Side-chain swaps in an antibody Fv against a ribosomal L7Ae family protein

The starting design is an antibody Fv, with a heavy and a light variable domain, docked on a ribosomal L7Ae/L30e/S12e/Gadd45 family protein from Eubacteriales. All structures and effects here come from computation, and none has been measured in an experiment.

Target sequence: MLETLQEKPLKVGMKQVQRAVENGETSEVYLAEDADDFILHRLLELCKQRNIAAIKVPTMKELGQACGIDVGAAVACVVREN

Starting design: VH: EVQLVESGGGLVQPKGSLKLSCAASGFTFSDYPMNWVRQAPGKGLEWVARIFDKFFDYATYYADSVKDRFTISRDDSQSMLYLQMNNLKTEDTAMYYCVRDYDDIGGGDLGSYFAYWGQGTLVTVSA VL: DIQMTQSTSSLSASLGDRVTISCRASQDISNFLNWYQQKPDGTVKVLIYYANKLQSGVPSRFSGSGSGTDYSLTISNLEQEDIATYFCQQARSMRFTFGGGTKLEIK

Folding the sequences together gives this model.
Amino acid sequence: MLETLQEKPLKVGMKQVQRAVENGETSEVYLAEDADDFILHRLLELCKQRNIAAIKVPTMKELGQACGIDVGAAVACVVREN
Amino acid sequence: EVQLVESGGGLVQPKGSLKLSCAASGFTFSDYPMNWVRQAPGKGLEWVARIFDKFFDYATYYADSVKDRFTISRDDSQSMLYLQMNNLKTEDTAMYYCVRDYDDIGGGDLGSYFAYWGQGTLVTVSA
Amino acid sequence: DIQMTQSTSSLSASLGDRVTISCRASQDISNFLNWYQQKPDGTVKVLIYYANKLQSGVPSRFSGSGSGTDYSLTISNLEQEDIATYFCQQARSMRFTFGGGTKLEIK
């Protein structure tokens, strides 16, 4: 799943993922397990409420690398295709 | 054109109270966590408090040195950040800065660094 | 809380020198470390984020390095405008902490 993530339309970062979830633009969200517990719990709650798949990744470094960025990422999402 | 303008600093006696304000412009204020950072005269920088945006239920975090005495709050409709400071001590004497986290659309979430700083407002706590 | 230590509180160097400022964390911060410059007028700006990423608009003579608990800011080819105090700051925890600062003077 992570190895194919860069092949999908992505949004990376707390603000982009938040907006995508609020606008109904995402089908799945990736969360780094070493991110802040409060951030993780809030996002997991939102995913549950919206029936969006929440996929856990061990570290922010790994999630950032899977998304093709130079920094770690706490969260990313796959954007629904047009 | 991000601008952060602090006000409300001044001279106050120990055990007194003071409320700081920060007027924000040039960005969508309601989208960003906001912080206060202070610097005592001749000393280093100290993070004081953080308030999240509405998505995170306006959650707040405080440095141990100010917990239970200071209250961070915000008014998204007016783009204002506040710091209510109670039971002030001489150790609270400092320049207080309003700061915004960096969040670049398309960038990583771990840009929790203070990219935008106000000019500061001076608080002096003296008997 | 994570303690950040800058063991050198002040430094004096000549124009054109290469200067290294050190910062140590009390625990592993996994490169969640930022560097700030505070000019004598009090103006603060970020130079480096995520240990080694250069903020937009910052001259390339500034660079960051390190991992784990030990980090460094290097200024090559020192210029007059680099007179400032430099602070490291960890962002591993949302209870952010700064180092004590290193004041740089040019002589």

Numbering runs sequentially along each chain, without an antibody scheme. The heavy chain lies against a helical face of the target. In its CDR-H2 loop, Phe55 rests on target Gln18, Leu43 and Leu46, and Phe56 on target Met14, Phe38, Ile39 and Arg42. Heavy Asp31, Asp53 and Asp57 form salt bridges with target Arg19, Lys15 and Arg42, respectively. The light chain reaches target Met60 and the loops carrying Asp34, Asp36 and Val71. Each variant is built on, and compared with, the best design so far, called the parent.

Variant 1 swaps heavy Asp109 to Gln, heavy Leu110 to Met and light Phe32 to Leu. Asp109 sits against target Ala74, Leu110 grazes Ala73 and Ala74, and Phe32 covers Met60. Predicted affinity increases, and this becomes the parent. Met110 settles on target Met60, Ala73 and Ala74, while Gln109 and Leu32 make only glancing contact. Light Lys53 gains a hydrogen bond to the target Asp70 backbone, though heavy Asp57 loses its salt bridge. Removing a charge from a nonpolar patch may help, as may the new packing, but the swaps cannot be separated.

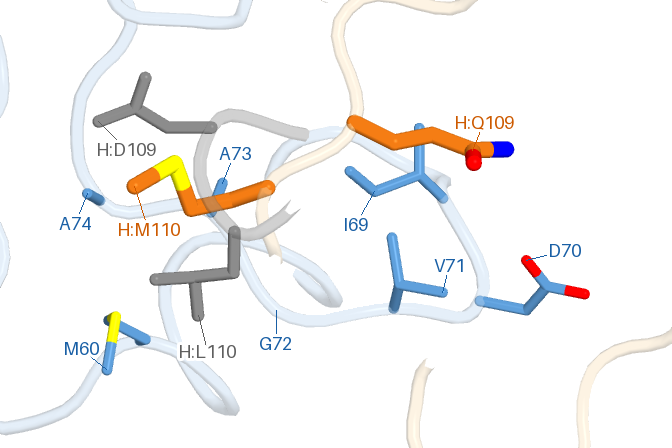
Heavy Asp109 to Gln and Leu110 to Met near target Met60 and Ala74, with old side chains in gray laid onto the new pose, new ones in orange and target residues in blue. In every panel, a dashed line is a polar contact in that particular model; some don't hold up in repeat predictions, and the text doesn't count them.

Variant 2 swaps heavy Pro33 to Leu and heavy Asp53 to Ser. Pro33 brushes target Lys15, with which Asp53 forms a salt bridge. The modelled interface deteriorates sharply. Neither new residue keeps a stable contact, and heavy Asp31 loses its backbone hydrogen bond to Lys15. Serine probably leaves that lysine short of a partner, although the bulk of leucine could also disturb the site.

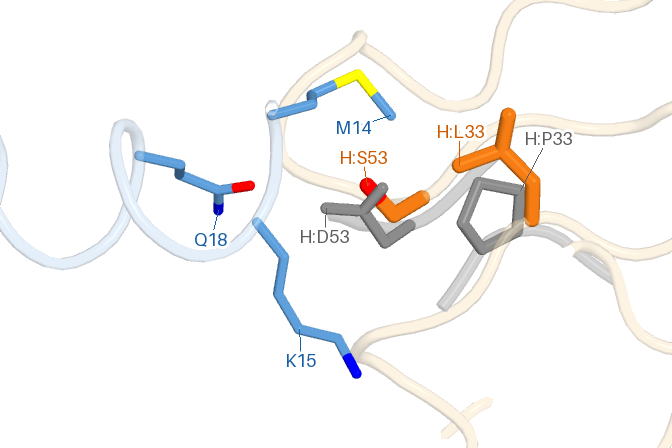
Heavy Asp53 to Ser and Pro33 to Leu beside target Met14, Lys15 and Gln18.

Variant 3 combines heavy Asp104 to Ser, heavy Gly108 to Leu and light Tyr50 to Gly. Asp104 hydrogen bonds to the backbone of target Lys15 and Gln16, Gly108 skims Val12 and Ile69, and Tyr50 lies on Val71 and Gly72. The combination is expected to reduce affinity. Ser104 loses its hold, and Leu108 and Gly50 hardly reach the target. An aspartate suits the exposed backbone amides at the start of a helix, so its loss, along with the tyrosine packing, plausibly outweighs new light-chain hydrogen bonds to target Asp70 and Gly72.

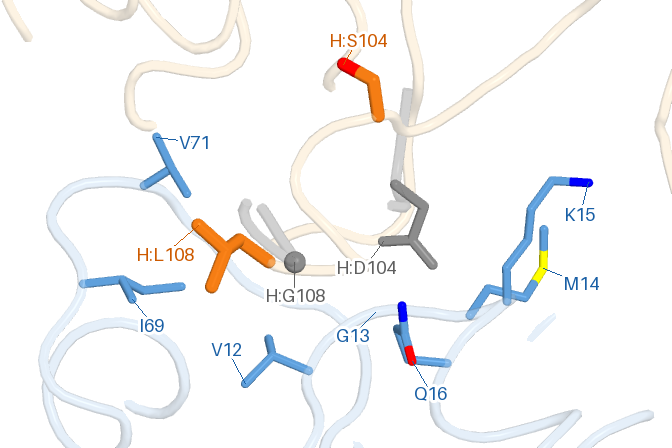
Heavy Gly108 to Leu and Asp104 to Ser near target Val12, Lys15 and Gln16.

Variant 4 swaps heavy Phe56 to Gly, light Leu32 to Trp and light Arg92 to Leu. Phe56 fills the patch around target Phe38 and Ile39, Leu32 grazes Met60, and Arg92 hydrogen bonds to the Asp34 backbone. Predicted affinity decreases greatly. The Fv cannot be placed reliably, so its new contacts are unknown. Stripping a central ring and a polar anchor is a likely cost, and tryptophan may add crowding.

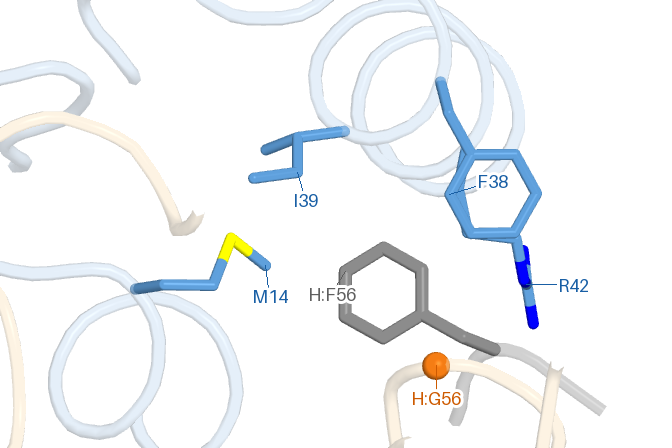
Heavy Phe56 to Gly, laid onto the parent's pose, with target Met14, Phe38, Ile39 and Arg42.

Variant 5 swaps heavy Asp31 to Gln and light Tyr50 to Asp. Asp31 pairs with target Arg19 and makes a backbone hydrogen bond to Lys15, while Tyr50 covers Val71 and Gly72. The modelled interface improves, and both swaps carry forward. Gln31 keeps only the backbone bond, and Asp50 still touches Val71. Light Asp28 gains a salt bridge to target Lys61, and light Ser30 a backbone-to-backbone bond with Gly72. These may reflect better seating of the light chain, enough to offset heavy Asp53 losing its bridge to Lys15 and light Lys53 leaving Asp70.

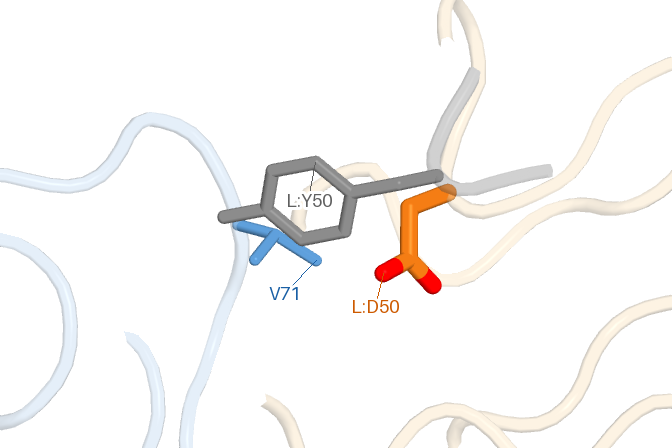
Light Tyr50 to Asp beside target Val71, with the old binder laid onto the new pose.

Variant 6 swaps heavy Tyr102 to Phe and light Asp28 to Asn. Tyr102 has no lasting target contact, and Asp28 pairs with target Lys61. Together they are expected to reduce affinity substantially. The Fv shifts, and neither new residue engages the target. Neutral asparagine cannot keep the salt bridge, which is the visible explanation, but the tyrosine hydroxyl might also support the shape of CDR-H3.

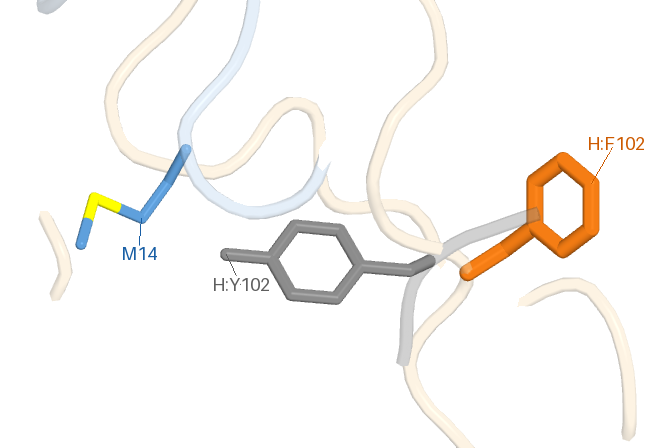
Heavy Tyr102 to Phe, shown with target Met14.

Variant 7 swaps heavy Tyr32 to Phe and heavy Asp53 to Glu. Tyr32 lightly touches target Lys15 and Arg19, and Asp53 now hydrogen bonds to Gln18. Predicted affinity is essentially unchanged, and the parent stays. Phe32 remains marginal, while the longer Glu53 forms a salt bridge with Lys15. One polar contact seems to be traded for another of similar worth.

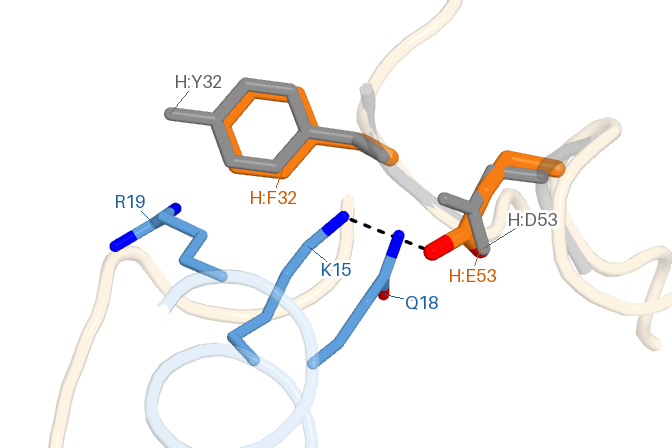
Heavy Asp53 to Glu and Tyr32 to Phe near target Lys15, Gln18 and Arg19.

Variant 8 combines heavy Phe55 to Tyr, light Ser30 to Lys and light Arg92 to Tyr. Phe55 lies against target Gln18, Glu22, Leu43 and Leu46, Ser30 bonds to Gly72, and Arg92 pairs with Asp34 while resting on Met60. The modelled interface deteriorates severely, leaving no dependable pose to inspect. Tyr92 cannot replace the arginine's charge, and a hydroxyl at heavy 55 may fit poorly beside leucines, but both ideas are conjecture.

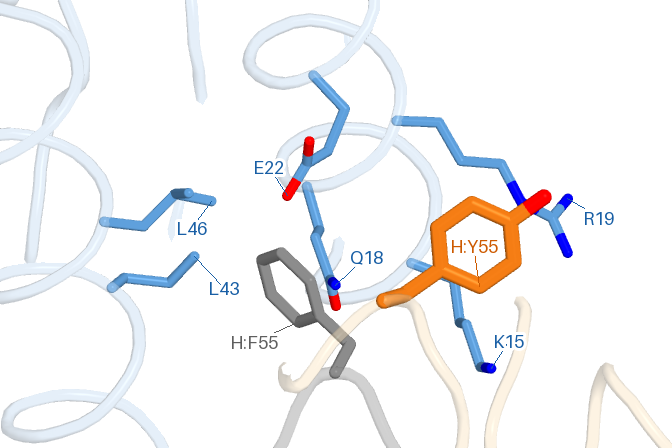
Heavy Phe55 to Tyr among target Gln18, Glu22, Leu43 and Leu46.

Variant 9 swaps light Asn31 to Lys and light Met94 to Ala. Asn31 hydrogen bonds to the target Asp70 backbone and touches Val71, and Met94 lies on Met14 and Asp36. Predicted affinity decreases steeply, and the pose moves. Lys31 keeps Val71 but loses the hydrogen bond, and Ala94 offers only a backbone bond to Asp36. The short amide and the long nonpolar side chain probably both help locate the light chain.

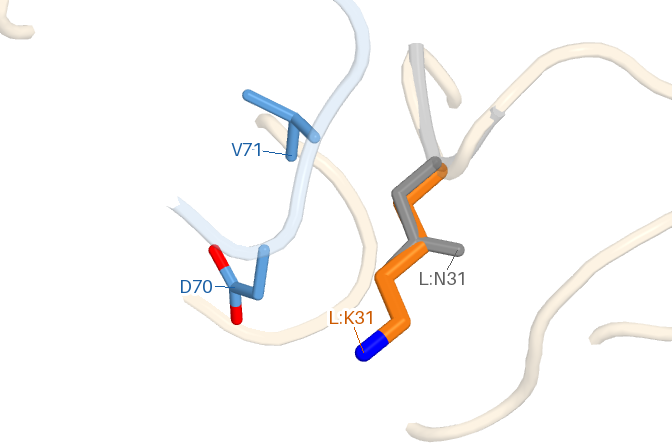
Light Asn31 to Lys beside target Asp70 and Val71.

Variant 10 swaps heavy Pro33 to Ser and heavy Met110 to Thr. Pro33 has no stable contact in this parent, while Met110 rests on target Met14, Met60 and Ala74. The pair is expected to enhance affinity, and this becomes the parent. Ser33 stays off the target and Thr110 only grazes Met14, but heavy Asp53 regains its salt bridge to Lys15. The swapped residues' own contacts do not explain the gain; the loops may simply settle better.

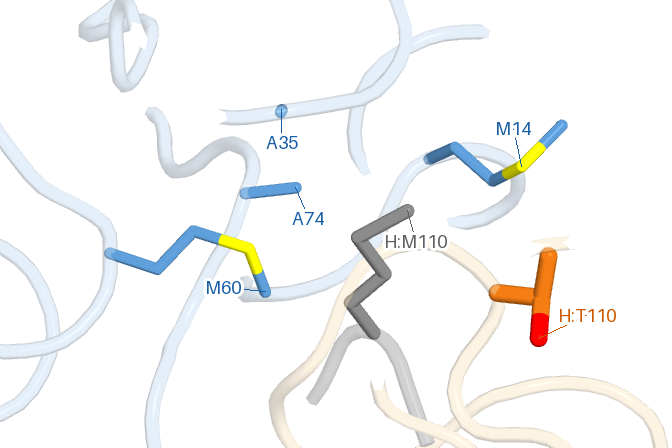
Heavy Met110 to Thr near target Met14, Met60 and Ala74.

Variant 11 swaps heavy Phe56 to Trp and heavy Asp57 to His. Phe56 nestles against target Phe38, Ile39, Arg42 and Leu43, and Asp57 again pairs with Arg42. Predicted affinity decreases. Trp56 additionally reaches Met14 and hydrogen bonds to Gln18, but His57 merely leans on Arg42. Heavy Phe52 loses its packing on Ile39, and heavy Phe55 its packing on Arg42. The larger ring may gain contact at its neighbors' expense, on top of the missing salt bridge.

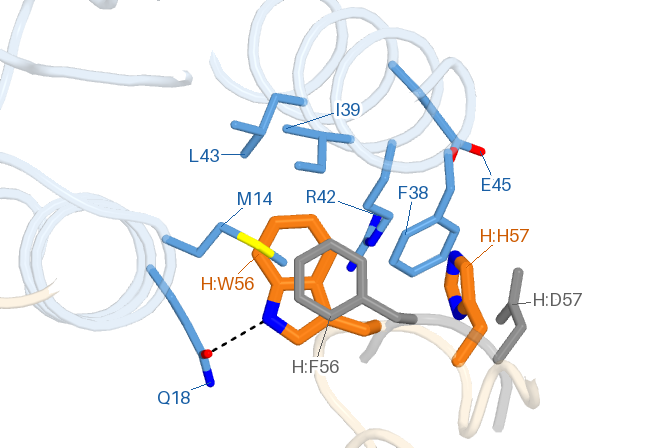
Heavy Phe56 to Trp and Asp57 to His against target Gln18, Phe38, Ile39 and Arg42.

Variant 12 swaps heavy Gly108 to Phe and light Asp50 to Leu. Gly108 brushes target Gly13, and Asp50 touches Val71. The modelled interface deteriorates. Phe108 finds target Val12 and Ile69, and Leu50 keeps Val71, though light Leu32 comes away from it. The contacts explain little here, but glycine may allow a loop shape that larger residues strain.

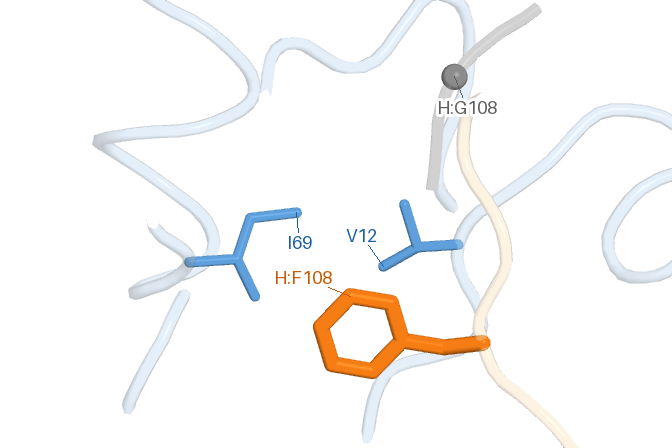
Heavy Gly108 to Phe near target Val12 and Ile69, with the old binder laid onto the new pose.

Variant 13 combines heavy Phe56 to Tyr, heavy Asp103 to Asn and light Ser30 to Thr. Phe56 occupies its patch on the target helix, Asp103 skims Lys15, and Ser30 bonds to the Gly72 backbone. Predicted affinity decreases markedly, and the Fv repositions. Tyr56 touches only Met14 and Phe38, Asn103 stays peripheral, and Thr30 leaves Gly72 for target Asp34 and Thr59. Heavy Phe52 and Phe55 also lose packing. A hydroxyl may be unwelcome in this aromatic cluster, though the other swaps could share the blame.

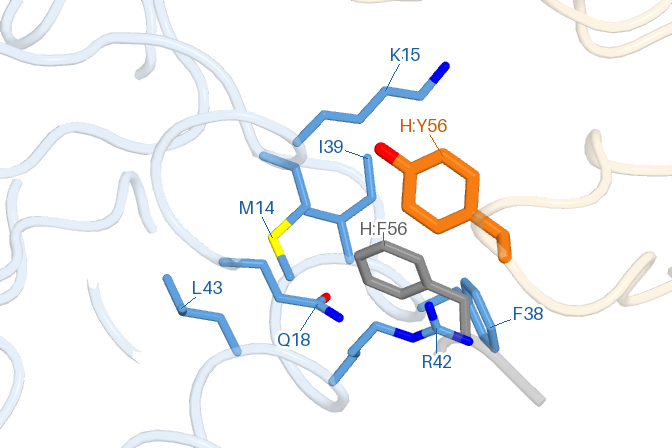
Heavy Phe56 to Tyr with target Met14, Phe38, Ile39, Arg42 and Leu43.

Variant 14 swaps heavy Ala59 to Thr, heavy Gly107 to Asn and light Ser30 to Trp. Ala59 sits on target Phe38, Gly107 makes no regular contact, and Ser30 holds Gly72. These swaps are expected to reduce affinity strongly. Thr59 keeps Phe38, Asn107 grazes Gln16, and Trp30 retains the backbone bond while spreading over Asp34, Met60 and Lys61. However, heavy Phe52 and Phe56 lose Ile39, and light Leu32 loses Gly72, suggesting that added bulk levers existing contacts apart.

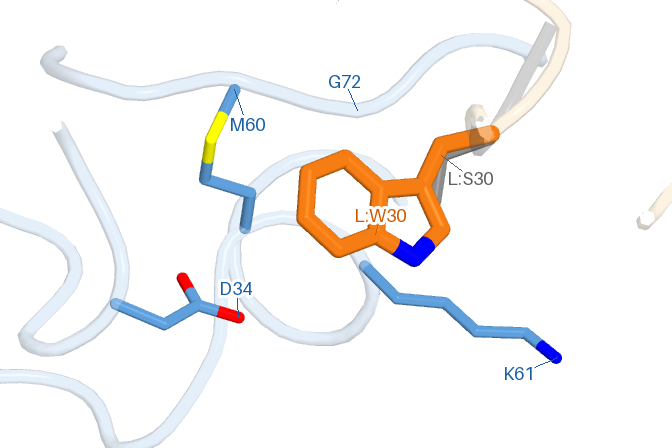
Light Ser30 to Trp near target Asp34, Met60, Lys61 and Gly72.

Variant 15 swaps heavy Asp53 to Glu and heavy Gly106 to Met. Asp53 pairs with target Lys15, and Gly106 has no consistent partner. Predicted affinity decreases. Glu53 preserves the salt bridge and Met106 finds nothing to hold, so the contacts give no reason. Since glutamate is tolerated in variant 7, albeit in another parent, losing the flexible glycine is the likelier cause.

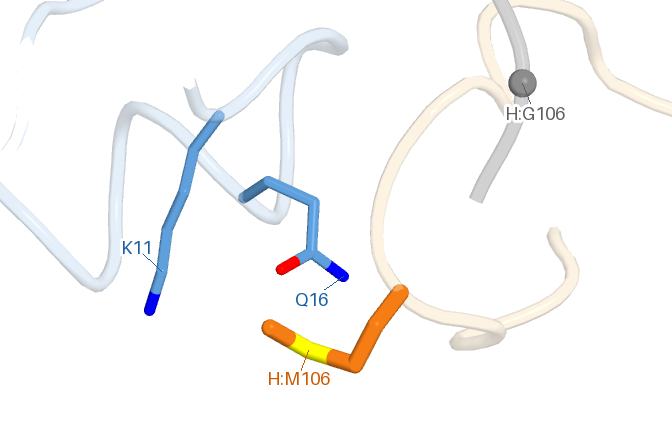
Heavy Gly106 to Met with target Lys11 and Gln16, the old binder laid onto the new pose.

Variant 16 swaps heavy Phe52 to Leu and light Asp50 back to Tyr. Phe52 rests on target Ile39, and Asp50 on Val71. The modelled interface deteriorates greatly, with a changed pose. Tyr50 adds packing and a hydrogen bond at Gly72, but Leu52 moves to Phe38, and heavy Phe55 loses its packing on Arg42, Leu43 and Leu46. Earlier parents accommodate Tyr50, which points toward the missing ring at heavy 52 without proving it.

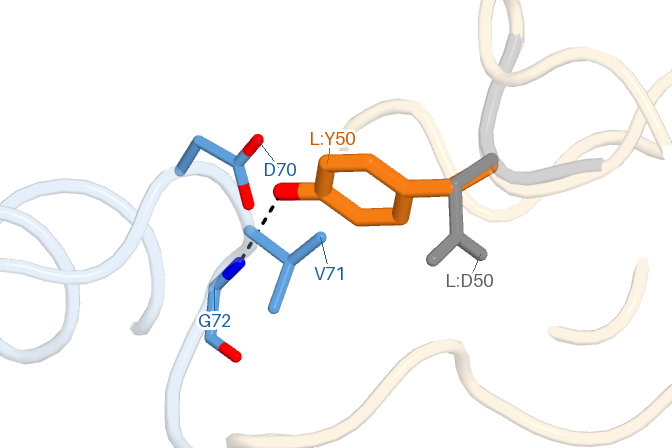
Light Asp50 to Tyr near target Asp70, Val71 and Gly72, with the old binder laid onto the new pose.

The best design overall is variant 10: VH: EVQLVESGGGLVQPKGSLKLSCAASGFTFSQYSMNWVRQAPGKGLEWVARIFDKFFDYATYYADSVKDRFTISRDDSQSMLYLQMNNLKTEDTAMYYCVRDYDDIGGGQTGSYFAYWGQGTLVTVSA VL: DIQMTQSTSSLSASLGDRVTISCRASQDISNLLNWYQQKPDGTVKVLIYDANKLQSGVPSRFSGSGSGTDYSLTISNLEQEDIATYFCQQARSMRFTFGGGTKLEIK

Relative to the start, it carries heavy Asp31 to Gln, Pro33 to Ser, Asp109 to Gln and Leu110 to Thr, with light Phe32 to Leu and Tyr50 to Asp. Its predicted affinity is far higher, and its interface is modelled with confidence.

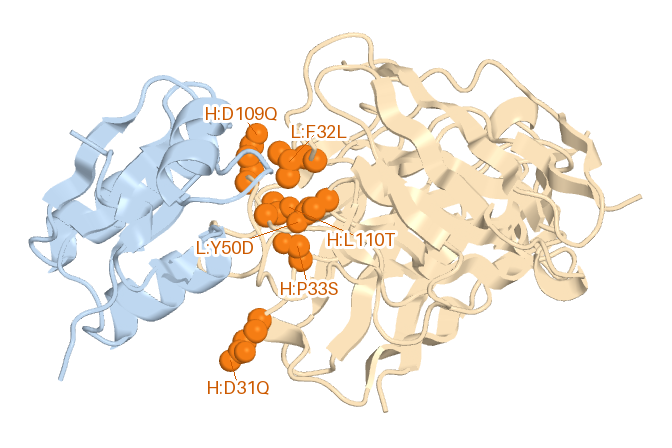
The whole final complex, with the target in pale blue, the binder in pale orange and side chains that differ from the start as orange spheres.

The predictions favor a binder that keeps phenylalanines at heavy 52, 55 and 56 against the target helix running through Phe38 to Leu46, with a small Ala59 alongside. Around this core they favor matched charges: acids at heavy 53 and 57 for target Lys15 and Arg42, an acid at light 28 for Lys61, and arginine at light 92 for Asp34. Light Met94 supplies nonpolar reach to target Met14 and Ile39. The target loop from Asp70 to Gly72 is best served by modest side chains at light Ser30, Asn31, Leu32 and Asp50, with light Asn52 and Lys53 engaging Asp70.

Because the swaps come in groups, advice on any single position is tentative. The predictions argue against adding hydroxyls or bulk to the phenylalanine cluster, shrinking its rings, neutralizing those charged partners or heavy Asp104, and replacing the glycines at heavy 106 to 108. Larger side chains that win new contacts repeatedly appear in poorer variants, so the predictions favor keeping both chains well seated over adding contact at any one site.